The starting design is a nanobody modelled against thiamine-phosphate synthase from Magnetococcales. Its CDR3 loop supplies most of the interface, with support from CDR1, CDR2 and the framework. All structures and binding changes described here are computed, and none has been confirmed by measurement.

Target sequence: MDARAVIRGVYPIIDAGWIARSGFDADPREVAAQMAALGVSVTQLRGKGDGGDFHRFAQPWMAALRAAAPGIRVIVNDRVDIALALQADGVHVGQSDLPVAVARQLMGPGKLVGTSTHTPEEIAAAQADGVDSAGFGPIYAPGAKDDPYPVNQGLHKLRDAVTLAGDLPLTAIGGITLQTLPDIAATGVASAAMISDLWRDDWAGRLAQATRLWAQA

Starting design: QVQLVESGGGLVQAGGSLRLSCAASGFTISEYSVHWYRQAPGKEREWVAAIFAGGGSTHYADSVKGRFTISRDNAKNTVYLQMNSLKPEDTAVYYCNVWDEASDGPEDQYWGQGTQVTVSA

Predicted complex (target, then binder):
């Protein structure tokens, strides 16, 4: 599986916490069908906290994605055990999860293993670990693209990260909205993760606009 | 229920030290980025320090570098700000802020109520 063909464009993250807090109630099959119609290549199932609750949340979403969007690769966040139980296409592990080498061993051949990065040193470590993809962020503080928050990477550091990563596809993450998406795409980053700015009452139009904005950059 | 409780503030003379605590309940603090902000009377809130989720990289504002240290104790689900060589300019209400680095919007972050630090000349 070529990670660069998968990890590209708008990367919707289906987050259990956001869905519960926001009351987002769209039918998962309709969401999956819209993703497929718009040419989305990858999505993530994500849930912090209790693994049993996350597995119960993720099952109907995986079923919907497989039924209505069989061409979309599905990544499970953090939990290698849940990624295996759902027969996901890959896993994304953070610094407090299983090491990349262990996650790769457990996932087996033909699966994607990604990790999170925040600094040039962490990008280099991810390259040395042989990951298929890496997140880079946070780009912006939640809800503010020009916040002078020093751990926010901003566009300048994102451009530098893209250059450093070379062939490793990066996903920009953190504070990305329809308003900021064109600036993100202009950096040459492989993909951009979005959560709450997508999953609102007008989600179908927002997803269409996101993919359109990405294509036009 | 999600709660952040700051403590450790107080009155101290210039050159003194304080340790602030941000204790979390209802979630695992190491899964989130934790930040300290401060706000002096009549001024805008300013960022002070951060510790990232997971691996725990630390970052500091230039005004506190070398004097303040942020750390995390995962067993106690608590983040600390050790403040040394305090100056009157450090006088402010200090806030603990927690957010998911993946977040897109302001509703994905949590704030404590703040703890007052007063540094007398």
């Amino acid at each position: 599986m070529d990670a660069r063909a998968v990890i590209r464009g708008v990367y919707p993250i289906i987050d259990a916490g956001w869905i519960a807090r926001s009351g987002f109630d769209a039918d998962p099959r309709e969401v999956a069908a819209q993703m497929a119609a718009l040419g989305v290549s990858v999505t993530q199932l994500r849930g912090k906290g209790d693994g049993g609750d996350f597995h119960r949340f993720a099952q109907p979403w995986m079923a919907a994605l497989r039924a209505a969007a069989p061409g979309i690769r599905v990544i499970v966040n953090d939990r290698v055990d849940i990624a295996l139980a759902l027969q996901a296409d890959g896993v994304h592990v953070g610094q407090s999860d299983l090491p990349v080498a262990v996650a790769r061993q457990l996932m087996g051949p033909g699966k994607l293993v990604g990790t999170s990065t925040h600094t040039p040193e962490e990008i280099a470590a991810a390259q040395a670990d042989g990951v298929d993809s890496a997140g880079f962020g946070p780009i912006y503080a939640p809800g503010a693209k020009d916040d002078p928050y020093p751990v926010n990477q901003g566009l300048h550091k994102l451009r530098d990260a893209v250059t450093l990563a070379g062939d490793l596809p990066l996903t920009a993450i953190g504070g990305i909205t329809l308003q900021t998406l064109p600036d993100i795409a202009a950096t040459g980053v492989a993909s951009a993760a979005m959560i709450s700015d997508l999953w609102r009452d007008d989600w179908a139009g927002r997803l269409a606009q996101a993919t359109r904005l990405w294509a036009q950059a | 229920q999600v709660q952040l409780v700051e403590s450790g503030g107080g009155l101290v003379q210039a050159g003194g030290s304080l340790r602030l605590s941000c204790a979390a309940s209802g979630f695992t603090i190491s899964e989130y980025s934790v930040h300290w902000y401060r706000q002096a009377p009549g001024k805008e809130r300013e960022w002070v320090a951060a510790i990232f989720a997971g691996g725990g990289s630390t970052h500091y504002a230039d005004s506190v570098k070398g004097r303040f240290t942020i750390s995390r104790d995962n067993a106690k689900n608590t983040v600390y700000l050790q403040m040394n060589s305090l100056k009157p300019e450090d006088t402010a209400v200090y806030y603990c802020n927690v957010w998911d680095e993946a977040s897109d919007g302001p509703e994905d972050q949590y704030w404590g109520q703040g703890t007052q630090v007063t540094v007398s000349a």

Numbering runs sequentially along each chain rather than by an antibody scheme. In CDR3, Trp99 rests on target Pro138, Ala141 and Pro142, Ala102 meets target Ile173, and Asp104 hydrogen-bonds to the target backbone at Ile195 and Ser196. The binder's Asp100, Glu107 and Asp108 form salt bridges with target Arg46, Arg200 and Arg21, respectively. Each round edits the parent sequence, meaning the best design so far.

What does G55Y/D104S/Y110Q do to the starting design?

Prediction: The modelled interaction gets much weaker. Binder Gly55 and Tyr110 only graze the target, while serine may be too short to reproduce the hydrogen bonds of Asp104. The variant cannot be placed reliably, so the cause is uncertain.

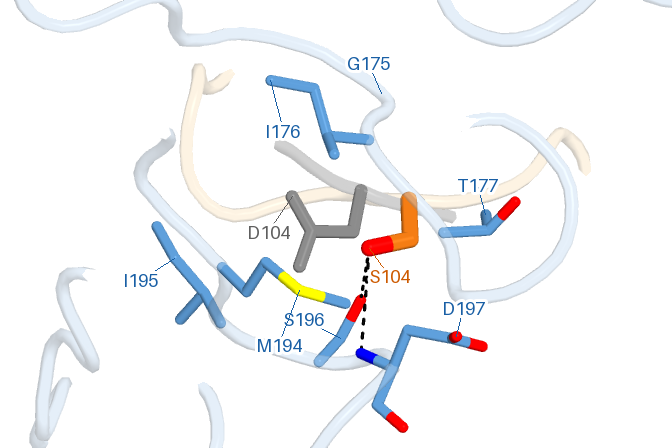
D104S is shown near target Gly175, Ile195 and Ser196, with the old side chain gray, the new one orange and target residues blue. Throughout, dashed lines are the polar contacts of just the one model drawn; the discussion ignores those that don't recur across predictions.

How does Y32I/D100L/D108Y compare with the parent sequence?

Prediction: It is a far poorer predicted binder, with no dependable pose. Leucine and tyrosine cannot replace the salt bridges to target Arg46 and Arg21, a plausible cost, though the CDR1 ring that lies against target Lys48 is also removed.

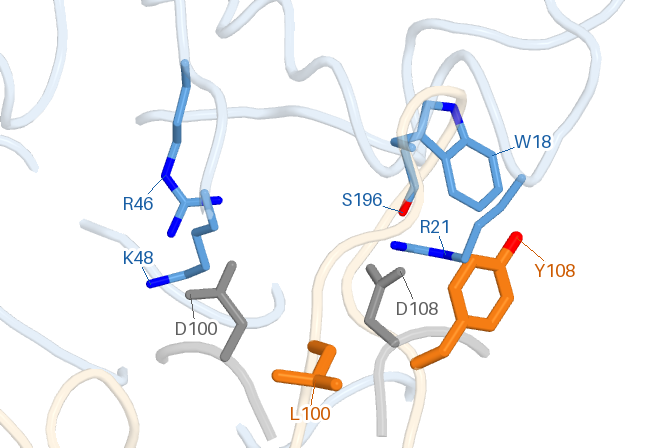
D108Y and D100L are overlaid on the parent's pose near target Trp18, Arg21 and Arg46.

What follows from Y32W/S103A?

Prediction: Expected affinity is about the same, and the parent sequence stays. Binder Trp32 only brushes target Lys48, and Ala103 largely gives up the serine's contacts with target Pro142 and Gly175. Those contacts seem to contribute little here.

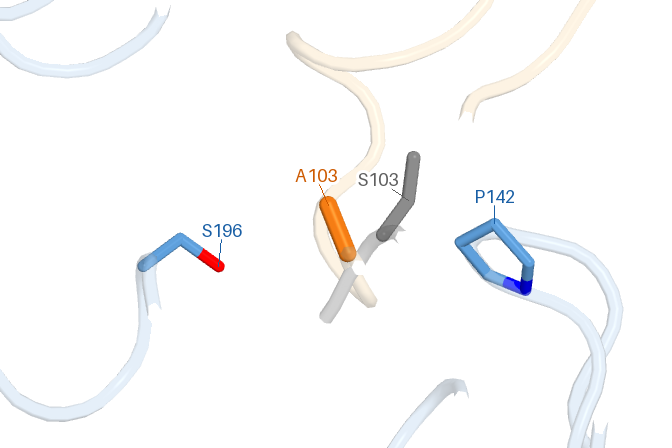
S103A appears beside target Pro142 and Ser196.

What is the effect of Y32R/F52D?

Prediction: The pair is expected to reduce affinity sharply, and no clear binding mode emerges. Arginine would bring positive charge near target Lys48, while aspartate removes the CDR2 ring that covers target His118 and Val151. Either could be responsible.

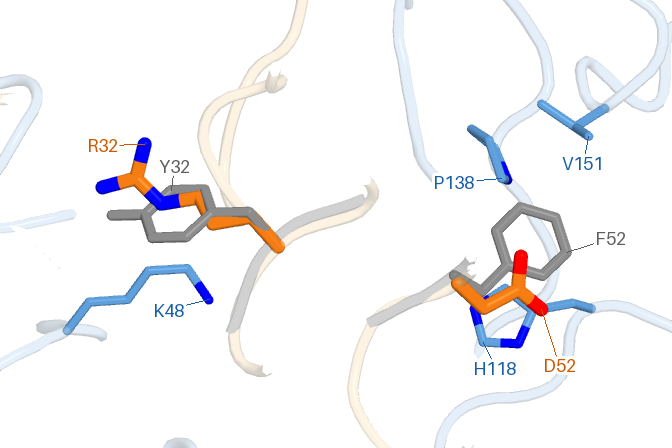
F52D and Y32R are superimposed on the parent's pose near target Lys48, His118 and Val151.

How does Y32F/D100N/P106A fare?

Prediction: It is predicted to weaken binding greatly, leaving the nanobody's placement uncertain. Binder Asn100 would avoid repelling target Asp15 but forfeit the salt bridge to target Arg46. Losing Pro106 may also loosen CDR3, and the missing Tyr32 hydroxyl cannot be judged separately.

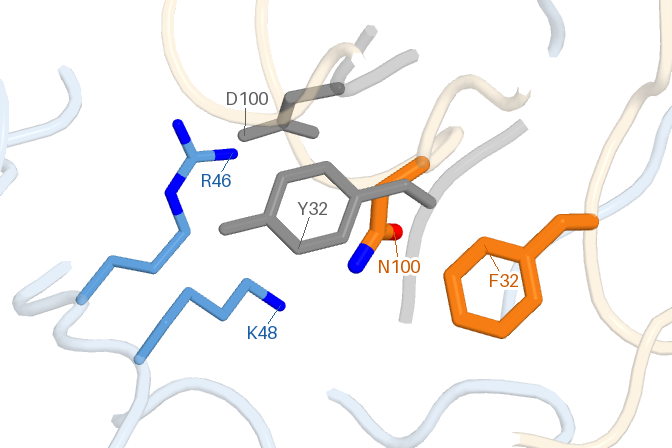
D100N and Y32F are drawn with target Arg46 and Lys48.

What happens with W99R/D100S/A102L?

Prediction: These CDR3 edits are expected to hurt badly. They remove a broad ring from the target's proline-rich patch and the charge paired with target Arg46, while adding bulk near target Ile173. Without a trustworthy pose, their roles remain unresolved.

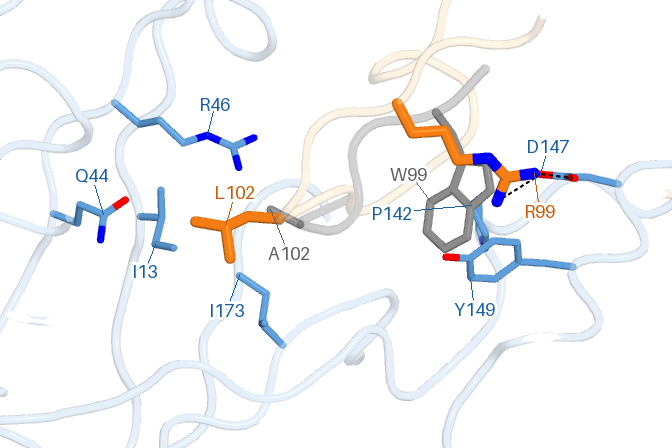
A102L and W99R are shown among target Ile13, Arg46, Pro142 and Ile173.

What does G56N/G105D change?

Prediction: The modelled interaction gets stronger, and both edits enter the parent sequence. Where glycine made only glancing contact, binder Asp105 lies against target Trp18 and hydrogen-bonds through its backbone to target Ser196, although binder Ser103 slips off target Pro142. Position 56 has no consistent contact before or after, making G105D the likelier contributor.

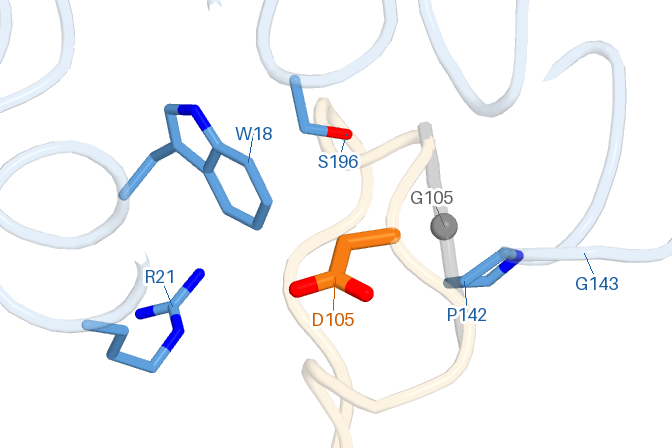
G105D appears with target Trp18, Arg21 and Ser196.

How does the new parent sequence respond to A102W/S103M?

Prediction: Modelled binding is essentially unchanged, so neither edit is kept. Binder Trp102 reaches beyond target Ile173 into a pocket lined by Ile13, Gln44, Arg46, His92 and Ala193. Binder Met103 meets target Ile195, but the backbone hydrogen bond to target Gly175 disappears. More contact does not automatically mean a better design.

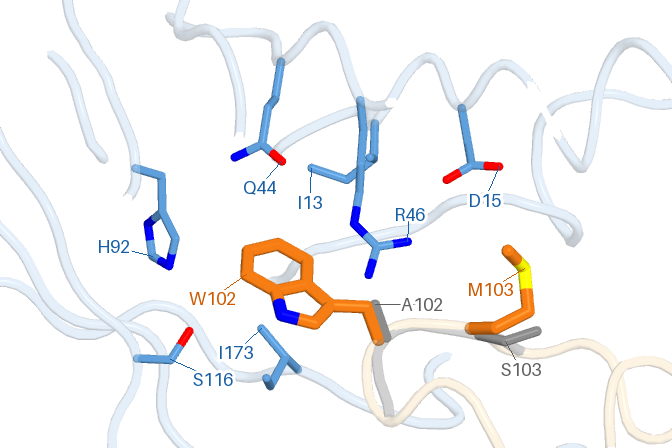
A102W and S103M are shown among target Ile13, Arg46, His92 and Ile173.

What comes of F52W/D104L/P106Q?

Prediction: The variant is a much poorer predicted binder. Its Leu104 retains contact with target Gly175 but cannot make the aspartate's hydrogen bonds to target Ser196 and Asp197. Binder Trp52 loses target Pro138, and Gln106 scarcely reaches target Gly143. New hydrogen bonds from binder Glu31 and Gly54 apparently fail to compensate.

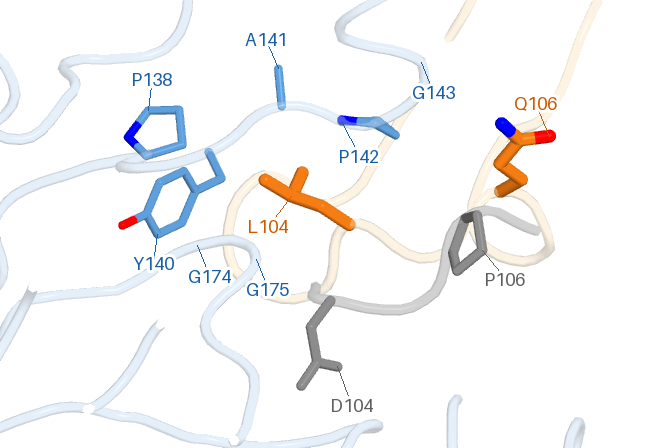
D104L and P106Q are drawn near target Pro142, Gly143 and Gly175.

Where does A102W/D108M lead?

Prediction: It is expected to reduce affinity. Binder Met108 still leans on target Arg21, but without the salt bridge. Trp102 sits differently this time, toward target Ser116, His118 and Gly137, and binder Ser103 loses its backbone bond to target Gly175. The polar losses may outweigh the added packing.

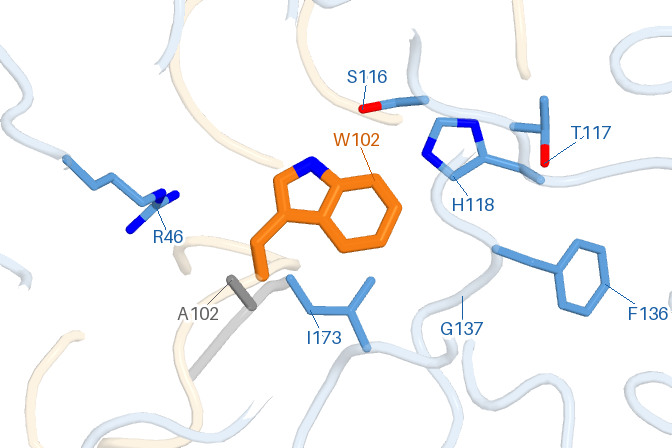
A102W appears among target Ser116, His118, Gly137 and Ile173.

What does Y32T/S57N/S103G do?

Prediction: The modelled interaction becomes far weaker, with no well-defined pose. Threonine removes the ring beside target Lys48, and glycine may make CDR3 too flexible, while binder Ser57 has little contact to lose in this parent. These explanations are tentative.

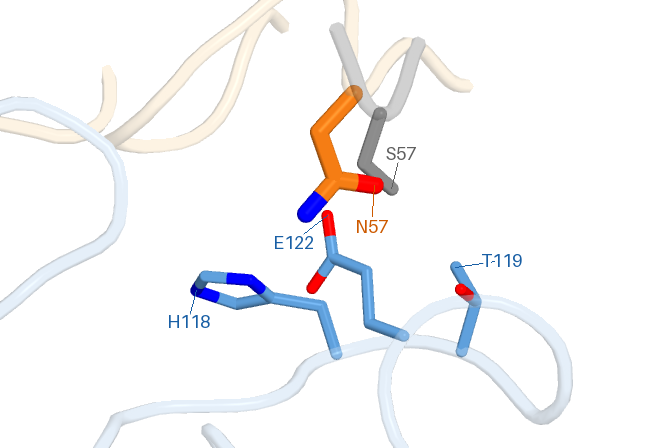
S57N is laid onto the parent's pose near target His118, Thr119 and Glu122.

How does A102G/D104L/D105T turn out?

Prediction: It is predicted to weaken binding substantially. The edits remove the methyl group touching target Ile173 and the carboxylate bonded to target Ser196, and alter the residue against target Trp18. No reliable structure shows which matters most.

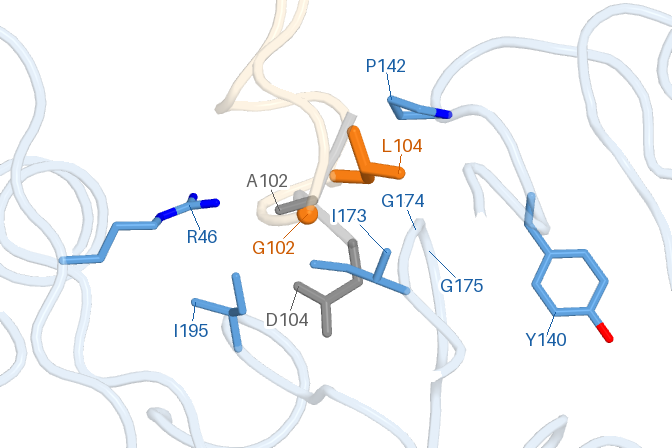
D104L and A102G are shown near target Ile173, Gly175 and Ile195.

What is the result of A53S/A102W/D104A?

Prediction: This set is expected to enhance affinity and is carried forward. Binder Trp102 fills the pocket formed by target Ile13, Arg46, His92, Ile173 and Ala193. Ala104 gives up the aspartate's hydrogen bonds but still meets target Gly175. In CDR2, Ser53 remains marginal, while Gly54 gains a backbone bond to target Ser96. A small residue at 104 may help the loop seat the tryptophan, though no edit is isolated.

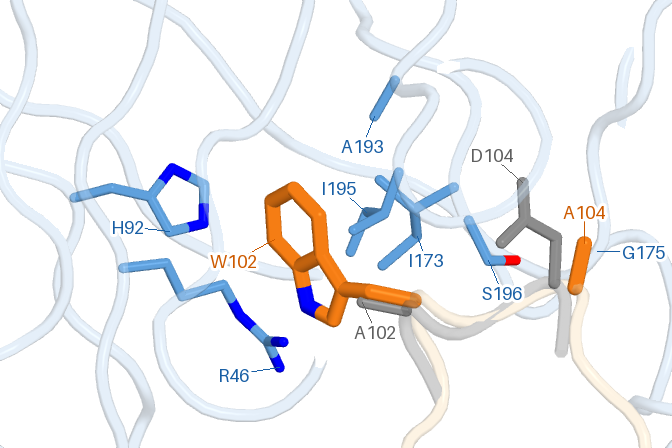
A102W and D104A are drawn with target Arg46, His92, Ile173 and Gly175.

What difference does G54S/S103M/D108M make?

Prediction: Expected affinity holds roughly level, and the parent sequence is retained. Binder Met103 spreads over target Asp15, Trp18, Ile195 and Ser196, and Met108 trades a salt bridge for packing against target Trp18 and Arg21. However, binder Ser54 swaps the bond to target Ser96 for contact with Gln95, and binder Trp102 shifts away from target Ile13, Arg46 and His92. Gains and losses may cancel.

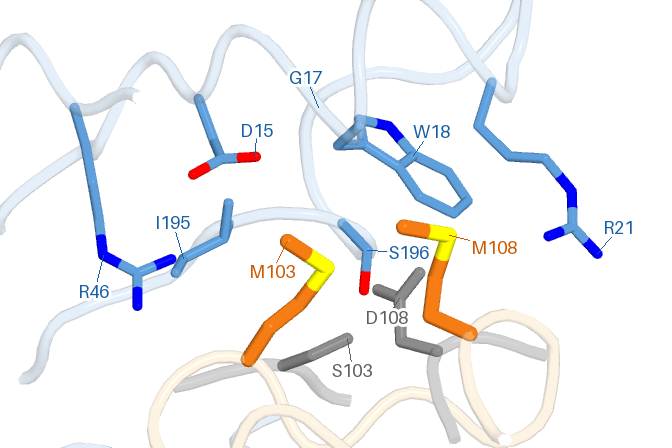
S103M and D108M appear near target Asp15, Trp18, Arg21 and Ile195.

How does F52Y/S103M/D108M compare?

Prediction: It is a better predicted binder and becomes the parent sequence. Both methionines again lie against target Trp18, with Met108 also reaching target Gly17, and now binder Trp102 keeps its pocket contacts. Tyr52 holds the ring against target His118 and Pro138, and binder Asp105 gains a hydrogen bond to target Ser196. Flexible nonpolar side chains plausibly suit the Trp18 surface, but the difference from the previous round could reflect adding Tyr52, keeping Gly54, or both.

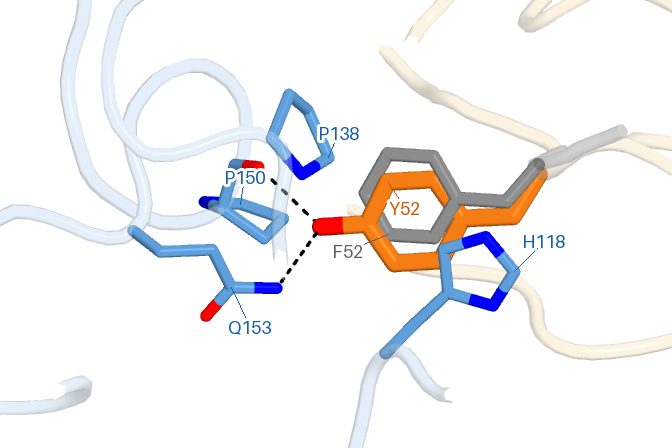
F52Y is shown with target His118, Pro138, Pro150 and Gln153.

What happens with Y52F/W102M/A104D?

Prediction: The combination is expected to hurt and is not kept. Binder Phe52 touches the same residues as tyrosine, while Met102 gains target Ile195 but loses His92 and Ala193. Binder Asp104 bonds to the backbone of target Gly143, yet its neighbor Asp105 loses target Ser196 and Arg200. Poorer pocket filling and a rearranged loop are both plausible causes.

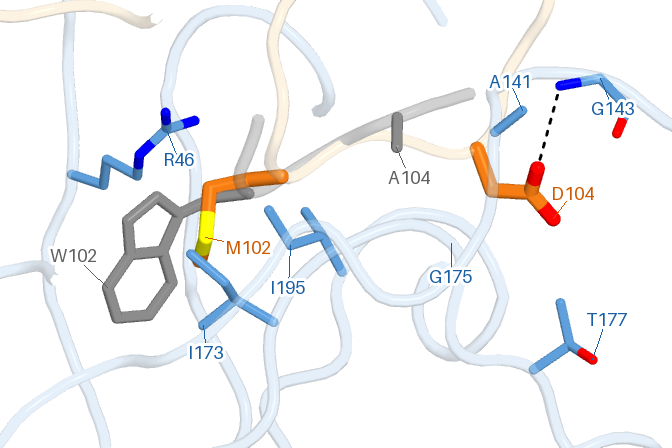
W102M and A104D are drawn near target Arg46, Gly143, Ile173 and Ile195.

The best design overall carries F52Y/A53S/G56N/A102W/S103M/D104A/G105D/D108M. It is a far better predicted binder than the starting design, and its interface is modelled with confidence.

Final design: QVQLVESGGGLVQAGGSLRLSCAASGFTISEYSVHWYRQAPGKEREWVAAIYSGGNSTHYADSVKGRFTISRDNAKNTVYLQMNSLKPEDTAVYYCNVWDEWMADPEMQYWGQGTQVTVSA

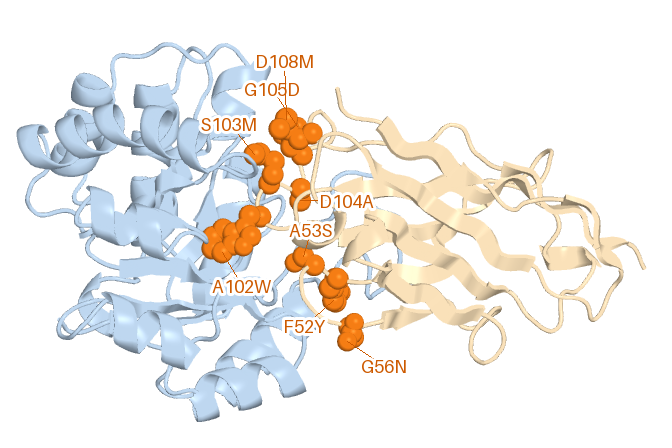
The whole final complex shows the target in pale blue and the binder in pale orange, with side chains that differ from the start as orange spheres.

Against this target, the predictions favor a CDR3 that combines close packing with selected polar contacts. Tryptophan at binder position 102 fills the pocket around target Ile173, although it accompanies an improvement only when introduced with Ala104 and Ser53. Methionines at 103 and 108 cover target Trp18 and are favored alongside binder Tyr52 and Gly54. Acidic side chains at 100 and 105 pair with target Arg46 and Arg200, and binder Glu101 hydrogen-bonds to target His118. Aromatic rings at 47, 52 and 99 rest on the target's proline-rich loops.

The predictions disfavor variants with leucine at 104, an uncharged residue at 100, or a nonaromatic residue at 32, 52 or 99. Each of these changes comes bundled with other edits, so they are best avoided as likely risks whose individual effects remain untested.